# Fitting a Minibinder to a Charged Patch on an Acetyltransferase

How does a small protein grip a surface where long, positively charged side chains sit beside alanines and a leucine? Charged groups give up water reluctantly, while small nonpolar groups offer little area to bury. That is the problem posed by our target, a ribosomal protein N-acetylase from an unclassified Polaromonas. All the structures and binding outcomes we will discuss are computed, and none is measured.

Here is the target: MDSRSAPSPSFLPPSLRAPEAADYLALGGWVRDADTCLRWAGPKLKYPFKPARLSRLLAEPGANSFVMSRGPAAPALGFGQFWVRDPGVAHLARIILAPTARGQGLGTTLCELLMAEATHAVGASAFTLRVYRDNDPALAIYERLGFAVVPDLSDARVFAMRKQA

And here is our starting minibinder, 70 residues long: SEEDEEIEAIINYLAQKYGVYNSKDGLRKVVLAVGFSEELFEEGWKKYAKNPKEVDLDKLIDYLLKERKQ

Computed backbone of the complex, before any changes:
Amino acid sequence: MDSRSAPSPSFLPPSLRAPEAADYLALGGWVRDADTCLRWAGPKLKYPFKPARLSRLLAEPGANSFVMSRGPAAPALGFGQFWVRDPGVAHLARIILAPTARGQGLGTTLCELLMAEATHAVGASAFTLRVYRDNDPALAIYERLGFAVVPDLSDARVFAMRKQA
Amino acid sequence: SEEDEEIEAIINYLAQKYGVYNSKDGLRKVVLAVGFSEELFEEGWKKYAKNPKEVDLDKLIDYLLKERKQ
């Protein structure tokens, strides 16, 4: 049967949807060691964690969580959050791709989708994020997207970056 | 164990989605909707509540999963 042997059409453009319980279970499997967890989610998320608890563990007041997928029933390709830091400013955080989605330009796509959603949903005209100084692939993506380092807000290990829309 | 993991994920997801992790009544509704009894919820709440509106949710869920098998 076509529907059972052919999962969601892979030709659909990636889009955002709300995460569901199964997405958080899958997301837990994308984080395979303590260093990845620290870099992705920060020091307050302890590794190891139970994937079954991620929806609560990733909750922050005002946070908006999204999964990127190729259709409403398709498996998650990536995850990310934003929240309003200041009027008109959306902070992007916890951006990660499924291992099978990496190396395909989808990190750029996910960041673009999150910024578009923040613009649409809350009127964001500027964006911020933090990224480890030695994360060259992510830095290249963010610089290409127009983010610039904000030295006064950066520290020894992490760049704070900002993009004005 | 896979069933337990799925049940726990659903409880955490619904509690976060509806913003009820600091609400006894809200958590009661979530826990009952998943299939646990009122009595078991009240027993777990009594053991792990930090105050009238807050509970150690991890311990409450662990309790529910353990005791439903008895």
């Amino acid at each position: 049967m076509d529907s059972r042997s052919a999962p969601s059409p892979s030709f659909l453009p990636p889009s955002l949807r709300a995460p569901e319980a199964a997405d958080y279970l899958a997301l837990g499997g994308w984080v395979r060691d303590a260093d990845t967890c620290l870099r992705w989610a920060g020091p307050k998320l302890k590794y190891p964690f139970k994937p079954a608890r991620l929806s609560r563990l990733l909750a922050e007041p005002g946070a908006n969580s999204f999964v990127m997928s190729r259709g409403p029933a398709a498996p998650a390709l990536g995850f990310g959050q934003f929240w309003v830091r200041d009027p008109g400013v959306a902070h992007l955080a916890r951006i990660i791709l499924a291992p099978t989605a990496r190396g395909q330009g989808l990190g750029t796509t996910l960041c673009e989708l999150l910024m578009a959603e923040a613009t649409h949903a809350v009127g964001a005209s500027a964006f911020t994020l933090r990224v480890y100084r030695d994360n060259d692939p992510a830095l290249a993506i963010y610089e290409r997207l127009g983010f610039a380092v904000v030295p006064d807000l950066s520290d020894a290990r992490v760049f704070a970056m900002r993009k004005q829309a | 164990s896979e069933e337990d993991e799925e049940i726990e994920a659903i409880i955490n997801y619904l509690a976060q989605k509806y913003g009820v992790y600091n609400s006894k009544d809200g958590l009661r509704k979530v826990v009952l909707a998943v299939g646990f009894s009122e009595e078991l919820f009240e027993e777990g709440w009594k053991k792990y509540a930090k105050n009238p509106k807050e509970v150690d949710l991890d311990k409450l869920i662990d309790y529910l999963l353990k005791e439903r098998k008895q």

Mutations are always in the binder. We compare each variant with the parent sequence, meaning the best design so far, and carry its mutations forward only if predicted affinity rises.

## 1. Glu5Tyr, Tyr13Asn and Gln16Met

We begin on binder helix 1 with Glu5Tyr, Tyr13Asn and Gln16Met. Glu5 grazes target Leu25 and Ala52, and Gln16 rests on target Ala59. Tyr13 lies against target Glu20 and Ala21, its backbone hydrogen-bonded to target Ser55.

Predicted affinity falls. No reliable binding arrangement emerges, and we cannot divide the blame among three mutations.

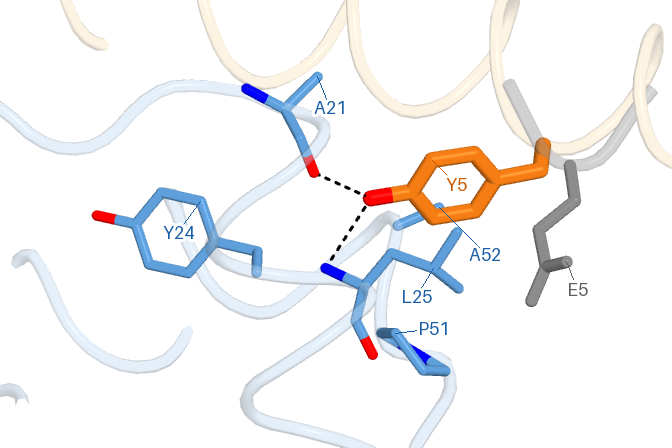
Glu5Tyr near target Leu25 and Ala52, with the old side chain gray, the new one orange and target residues blue. In every panel, a dashed line is a polar contact in that particular model; the description keeps to bonds found in a majority of the models.

## 2. Asp58Trp

On binder helix 4, Asp58 leans on target Arg53 and forms salt bridges with both that arginine and target Arg56. What happens with Asp58Trp?

Predicted affinity falls, and the binder's placement becomes uncertain. Tryptophan can stack against arginine, but that apparently cannot replace a negative charge shared between two of them.

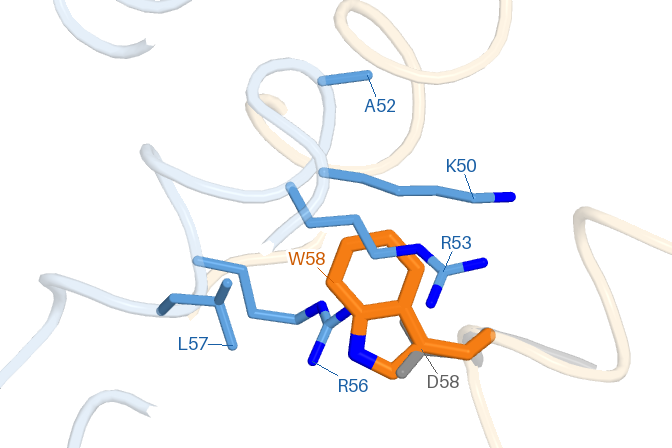
Asp58Trp overlaid on the parent's pose, near target Arg53 and Arg56.

## 3. Glu8Ala

Glu8Ala trims a helix 1 side chain that touches target Ala52 and Arg53 and pairs with the arginine's charge.

The result is a fall in predicted affinity. We have no trustworthy new contacts, but losing the salt bridge is a likely cause.

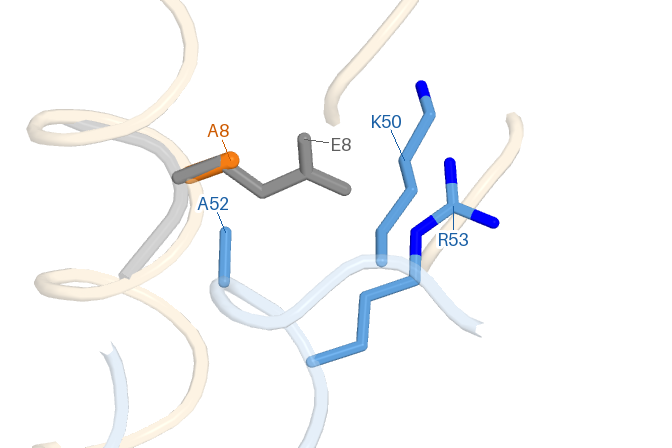
Glu8Ala overlaid on the parent's pose, beside target Ala52 and Arg53.

## 4. Glu8Phe, Asn12Met and Tyr13Phe

Glu8Phe, Asn12Met and Tyr13Phe make helix 1 more hydrophobic. Glu8 pairs with target Arg53, and Tyr13 covers target Glu20 and Ala21. Asn12 touches target Arg53 and hydrogen-bonds to target Arg56, to the backbone of target Ala52 and, through its own backbone, to target Ser55.

Predicted affinity falls, with no dependable pose. Lost polar interactions may outweigh any added hydrophobic contact.

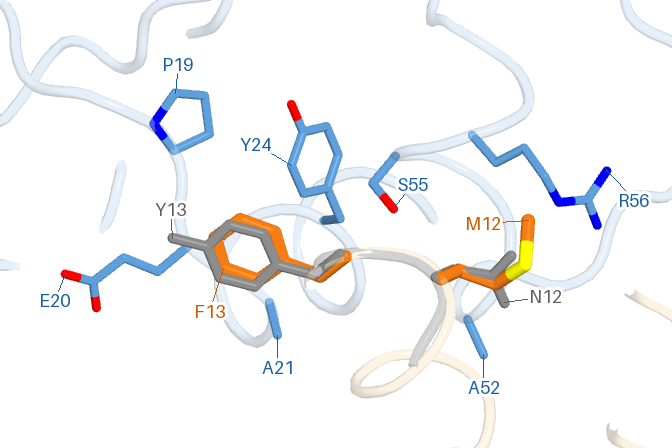
Tyr13Phe and Asn12Met overlaid on the parent's pose, near target Glu20, Ser55 and Arg56.

## 5. Glu8Ile

With Glu8Ile, a branched hydrocarbon replaces the glutamate lying against target Ala52 and Arg53.

Here predicted affinity falls, and the complex is poorly defined. Since alanine and isoleucine both lose ground, charge probably matters more than nonpolar bulk.

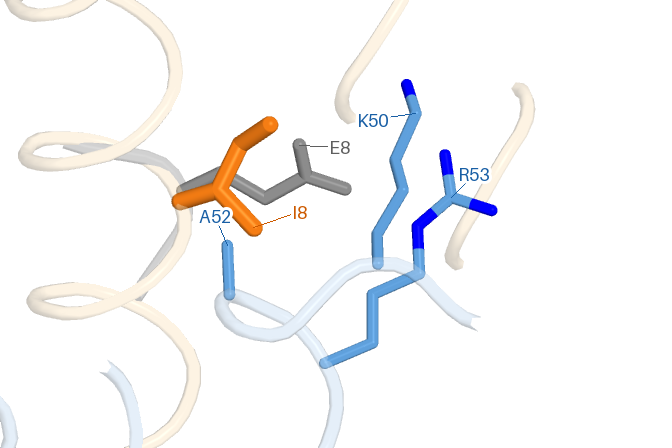
Glu8Ile overlaid on the parent's pose, near target Lys50, Ala52 and Arg53.

## 6. Asp58Pro

Asp58Pro puts a compact ring in place of the aspartate bridging target Arg53 and Arg56.

We see predicted affinity fall, without a convincing pose. Proline may disturb the backbone, but the explanation it shares with tryptophan is the missing carboxylate.

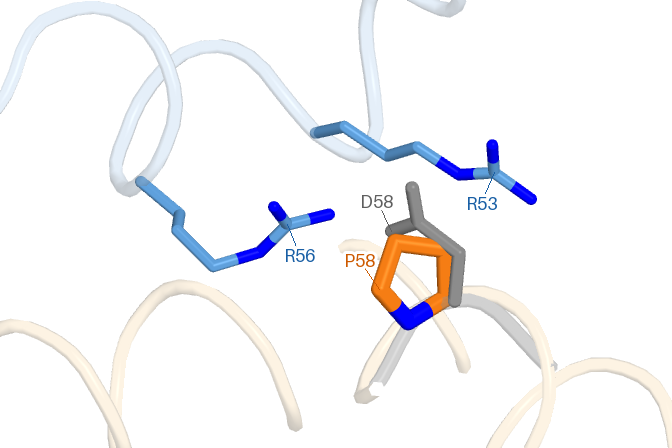
Asp58Pro overlaid on the parent's pose, beside target Arg53 and Arg56.

## 7. Asn12Leu, Tyr13Leu and Asp58Asn

Now consider Asn12Leu, Tyr13Leu and Asp58Asn. The original residues respectively hydrogen-bond around target Ser55, cover target Glu20 and Ala21, and bridge the target arginines.

Predicted affinity falls, leaving the contacts unresolved. Asparagine keeps aspartate's shape without its charge, but the two leucines prevent a clean test of that difference.

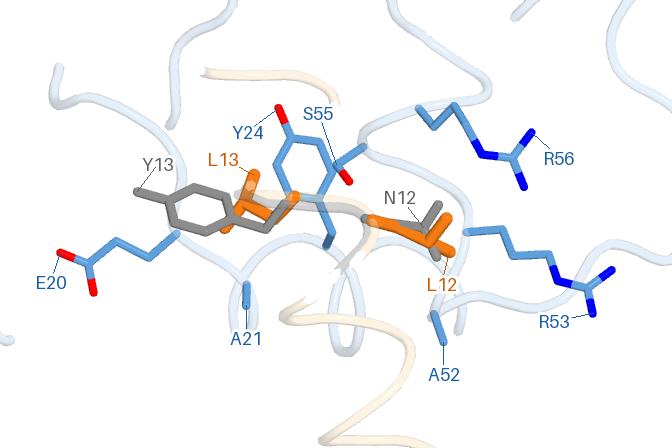
Tyr13Leu and Asn12Leu overlaid on the parent's pose, near target Glu20, Ala52 and Arg56.

## 8. Ala9Ile, Asn12Gln and Asp58Tyr

Ala9Ile, Asn12Gln and Asp58Tyr each enlarge a side chain. Ala9, on helix 1, nestles against target Leu25 and Ala52, while Asn12 and Asp58 both engage target Arg53 and Arg56.

Together they make predicted affinity fall, and no clear pose remains. Crowding or lost charge could be responsible.

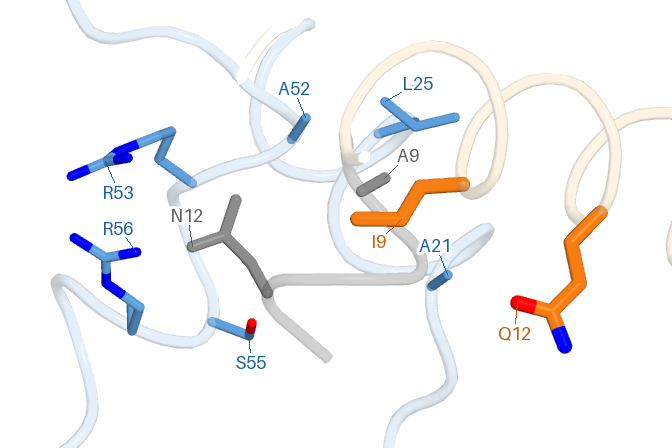
Ala9Ile and Asn12Gln near target Leu25, Ala52 and Arg56.

## 9. Tyr13His

Tyr13His places a smaller ring where tyrosine lies on target Glu20 and Ala21.

Predicted affinity rises, and this becomes the parent sequence. His13 still touches both residues and adds a hydrogen bond to target Glu20. That bond plausibly explains the gain, since a ring NH suits a carboxylate. Meanwhile, this position's backbone bond to target Ser55 drops out, as does the contact between binder Asn12 and target Arg53.

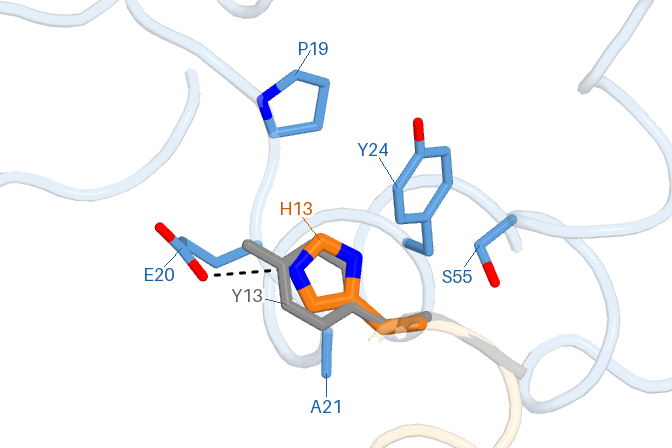
Tyr13His near target Glu20, Ala21 and Ser55.

## 10. Asp62Tyr

Back on helix 4, Asp62Tyr replaces a residue that forms salt bridges with target Lys50 and Arg53.

Predicted affinity falls sharply, and the binder cannot be placed reliably. A neutral ring presumably makes a poor substitute for an acid facing this positive patch.

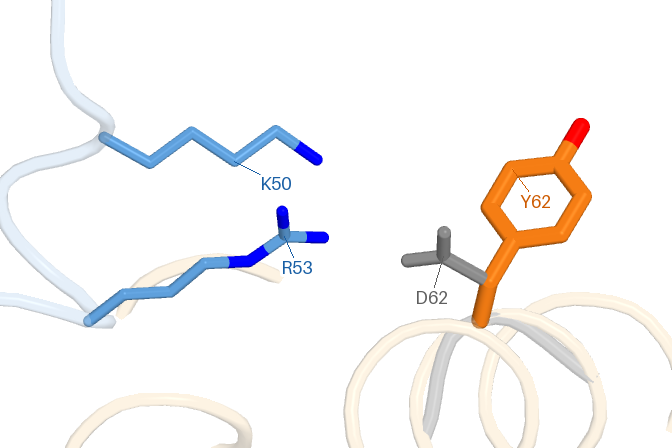
Asp62Tyr overlaid on the parent's pose, beside target Lys50 and Arg53.

## 11. Ile10Lys

Ile10Lys introduces a charge on helix 1, where isoleucine only brushes target Ala21.

This time predicted affinity rises, so Lys10 joins His13 in the parent sequence. The lysine makes the same glancing contact, so the contacts do not explain the improvement.

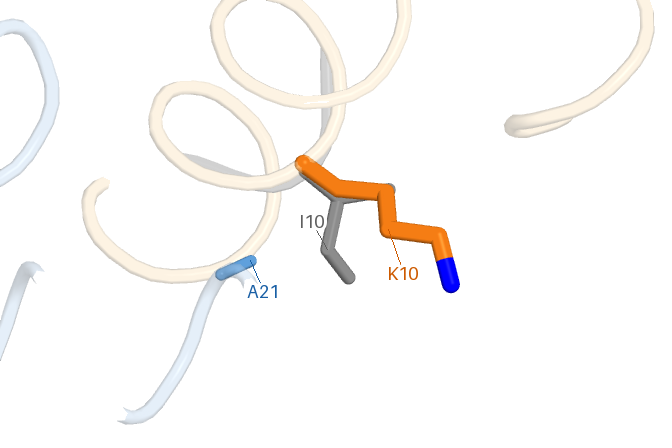
Ile10Lys beside target Ala21.

## 12. Glu5Leu, Lys10Leu and Asn12Leu

Next come Glu5Leu, Lys10Leu and Asn12Leu. Glu5 skims target Leu25 and Ala52, Lys10 skims target Ala21, and Asn12 hydrogen-bonds with target Ala52, Ser55 and Arg56.

The fall in predicted affinity is large, with no credible pose. Leucine's side chain cannot form asparagine's hydrogen bonds, though the other mutations may contribute too.

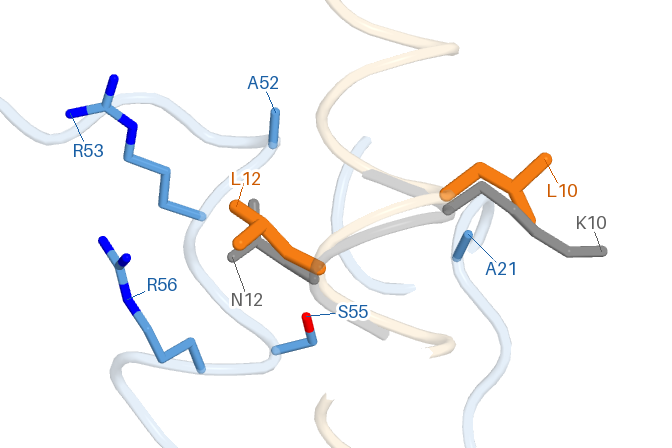
Asn12Leu and Lys10Leu near target Ala21, Ala52 and Arg56.

## 13. Glu5Tyr

Here Glu5Tyr appears alone, at a position lightly touching target Leu25 and Ala52.

Predicted affinity falls steeply, and the binding geometry is uncertain. Such faint contacts do not account for this. Perhaps the ring fits badly, or the acid helps attract the positive site.

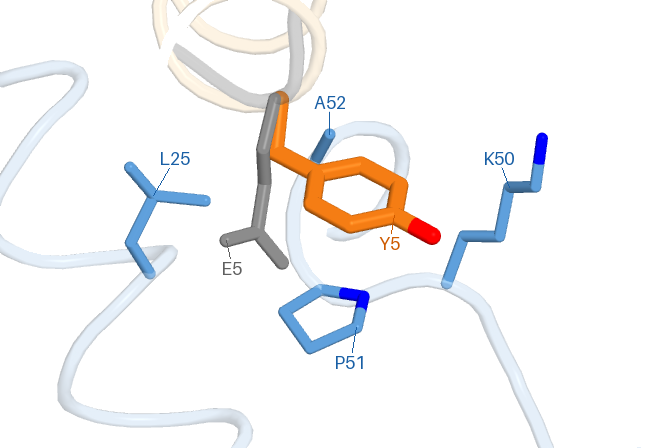
Glu5Tyr overlaid on the parent's pose, near target Leu25, Lys50 and Ala52.

## 14. Asp58Tyr

Asp58Tyr, by itself, offers target Arg53 and Arg56 a phenol in place of their salt-bridge partner.

Predicted affinity falls a long way, again without a settled pose. Every replacement tried here removes the negative charge, which remains the simplest interpretation.

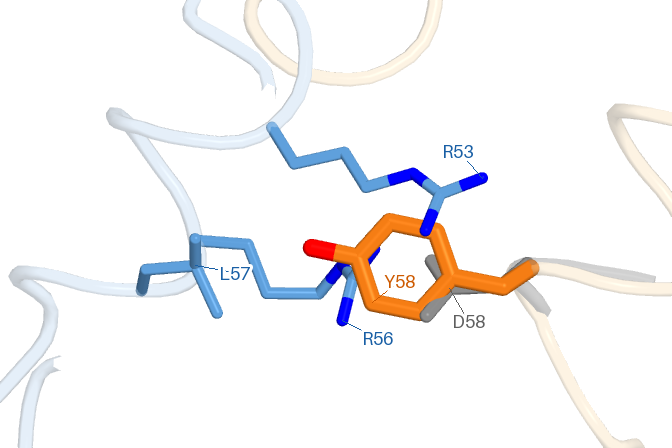
Asp58Tyr overlaid on the parent's pose, beside target Arg53 and Arg56.

## 15. Tyr21Val, Ala33Lys and Tyr48His

This variant combines Tyr21Val, Ala33Lys and Tyr48His. Binder Tyr21 sits in a loop against target Arg56. Ala33 on helix 2 and Tyr48 on helix 3 make no lasting target contact.

Predicted affinity rises greatly, and all three enter the parent sequence. Val21 still meets target Arg56, and binder Asn12 and Leu57 now press against that arginine too, while binder Asp62 loses its bridge to target Lys50. Lys33 and His48 remain without steady target partners. The smaller valine may let its neighbours close around the arginine, but we cannot credit any one mutation.

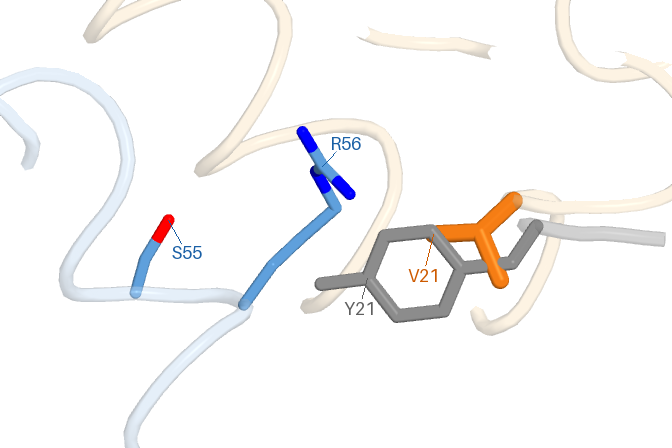
Tyr21Val near target Ser55 and Arg56.

## 16. Asn12Trp

Asn12Trp brings a large ring to a position that hydrogen-bonds with target Ala52, Ser55 and Arg56 and now also rests against that arginine.

We get a steep fall in predicted affinity and no reliable contacts. Tryptophan probably cannot reproduce the small amide's bonding geometry in this space.

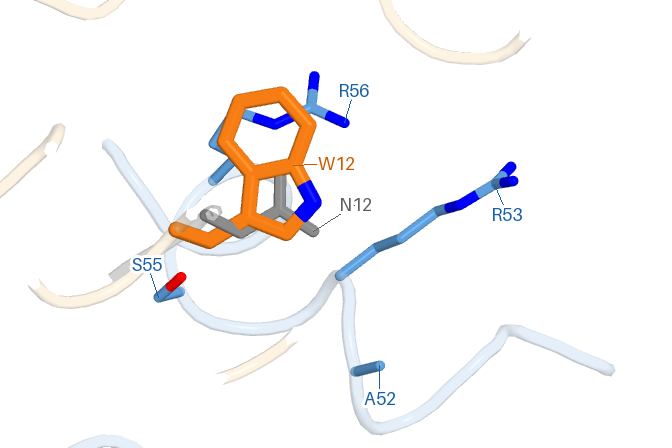
Asn12Trp overlaid on the parent's pose, near target Ala52, Ser55 and Arg56.

## 17. Asn12Leu, Gln16Tyr and Asp58Trp

Asn12Leu, Gln16Tyr and Asp58Trp change, respectively, that hydrogen-bonding amide, the residue on target Ala59 and the acid bridging the target arginines.

Predicted affinity falls heavily, and the pose is unresolved. Lost polar contacts are a plausible cause, while the effect of Gln16Tyr alone is unknown.

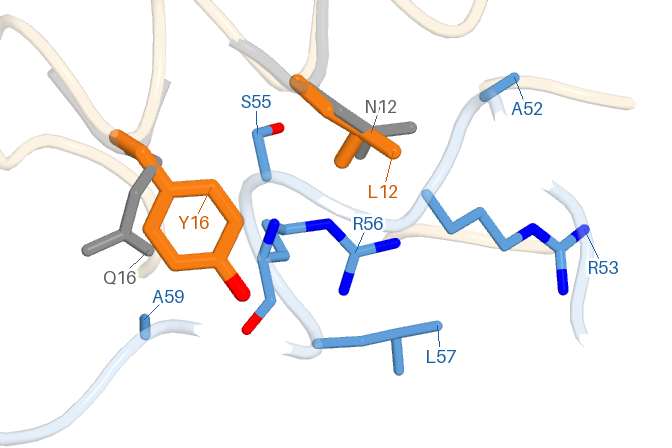
Asn12Leu and Gln16Tyr overlaid on the parent's pose, near target Arg56 and Ala59.

## What this target wants

The best design is variant 15, whose predicted affinity is far above that of the start. It carries Ile10Lys, Tyr13His, Tyr21Val, Ala33Lys and Tyr48His, and its interface is modelled with confidence.

Its sequence is: SEEDEEIEAKINHLAQKYGVVNSKDGLRKVVLKVGFSEELFEEGWKKHAKNPKEVDLDKLIDYLLKERKQ

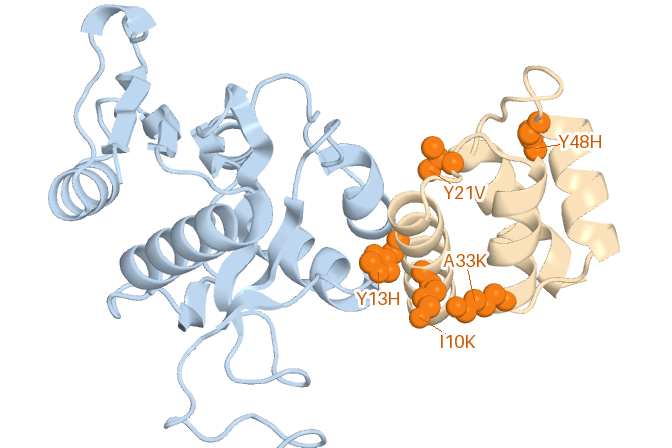
The final complex, with the target pale blue, the binder pale orange and side chains that differ from the start as orange spheres.

The predictions favor acids at binder positions 8, 58 and 62, all pairing with target Arg53, with Asp58 also reaching target Arg56. They favor asparagine at 12 for its hydrogen bonds, and histidine at 13, which bonds to target Glu20 and, in the final model, through its backbone to target Ser55.

Modest packing surrounds this polar core. Binder Glu5 and Ala9 meet target Leu25, binder Gln16 meets target Ala59, and binder Val21 and Leu57 lie against target Arg56. Lysine is favored over isoleucine at 10 for unclear reasons, while Val21, Lys33 and His48 are supported only as a group.

The predictions argue against neutralizing the interface acids or putting large aromatic rings at binder positions 5, 12, 58 and 62. On this surface, they favor matched charges and well-placed hydrogen bonds over added hydrophobic bulk.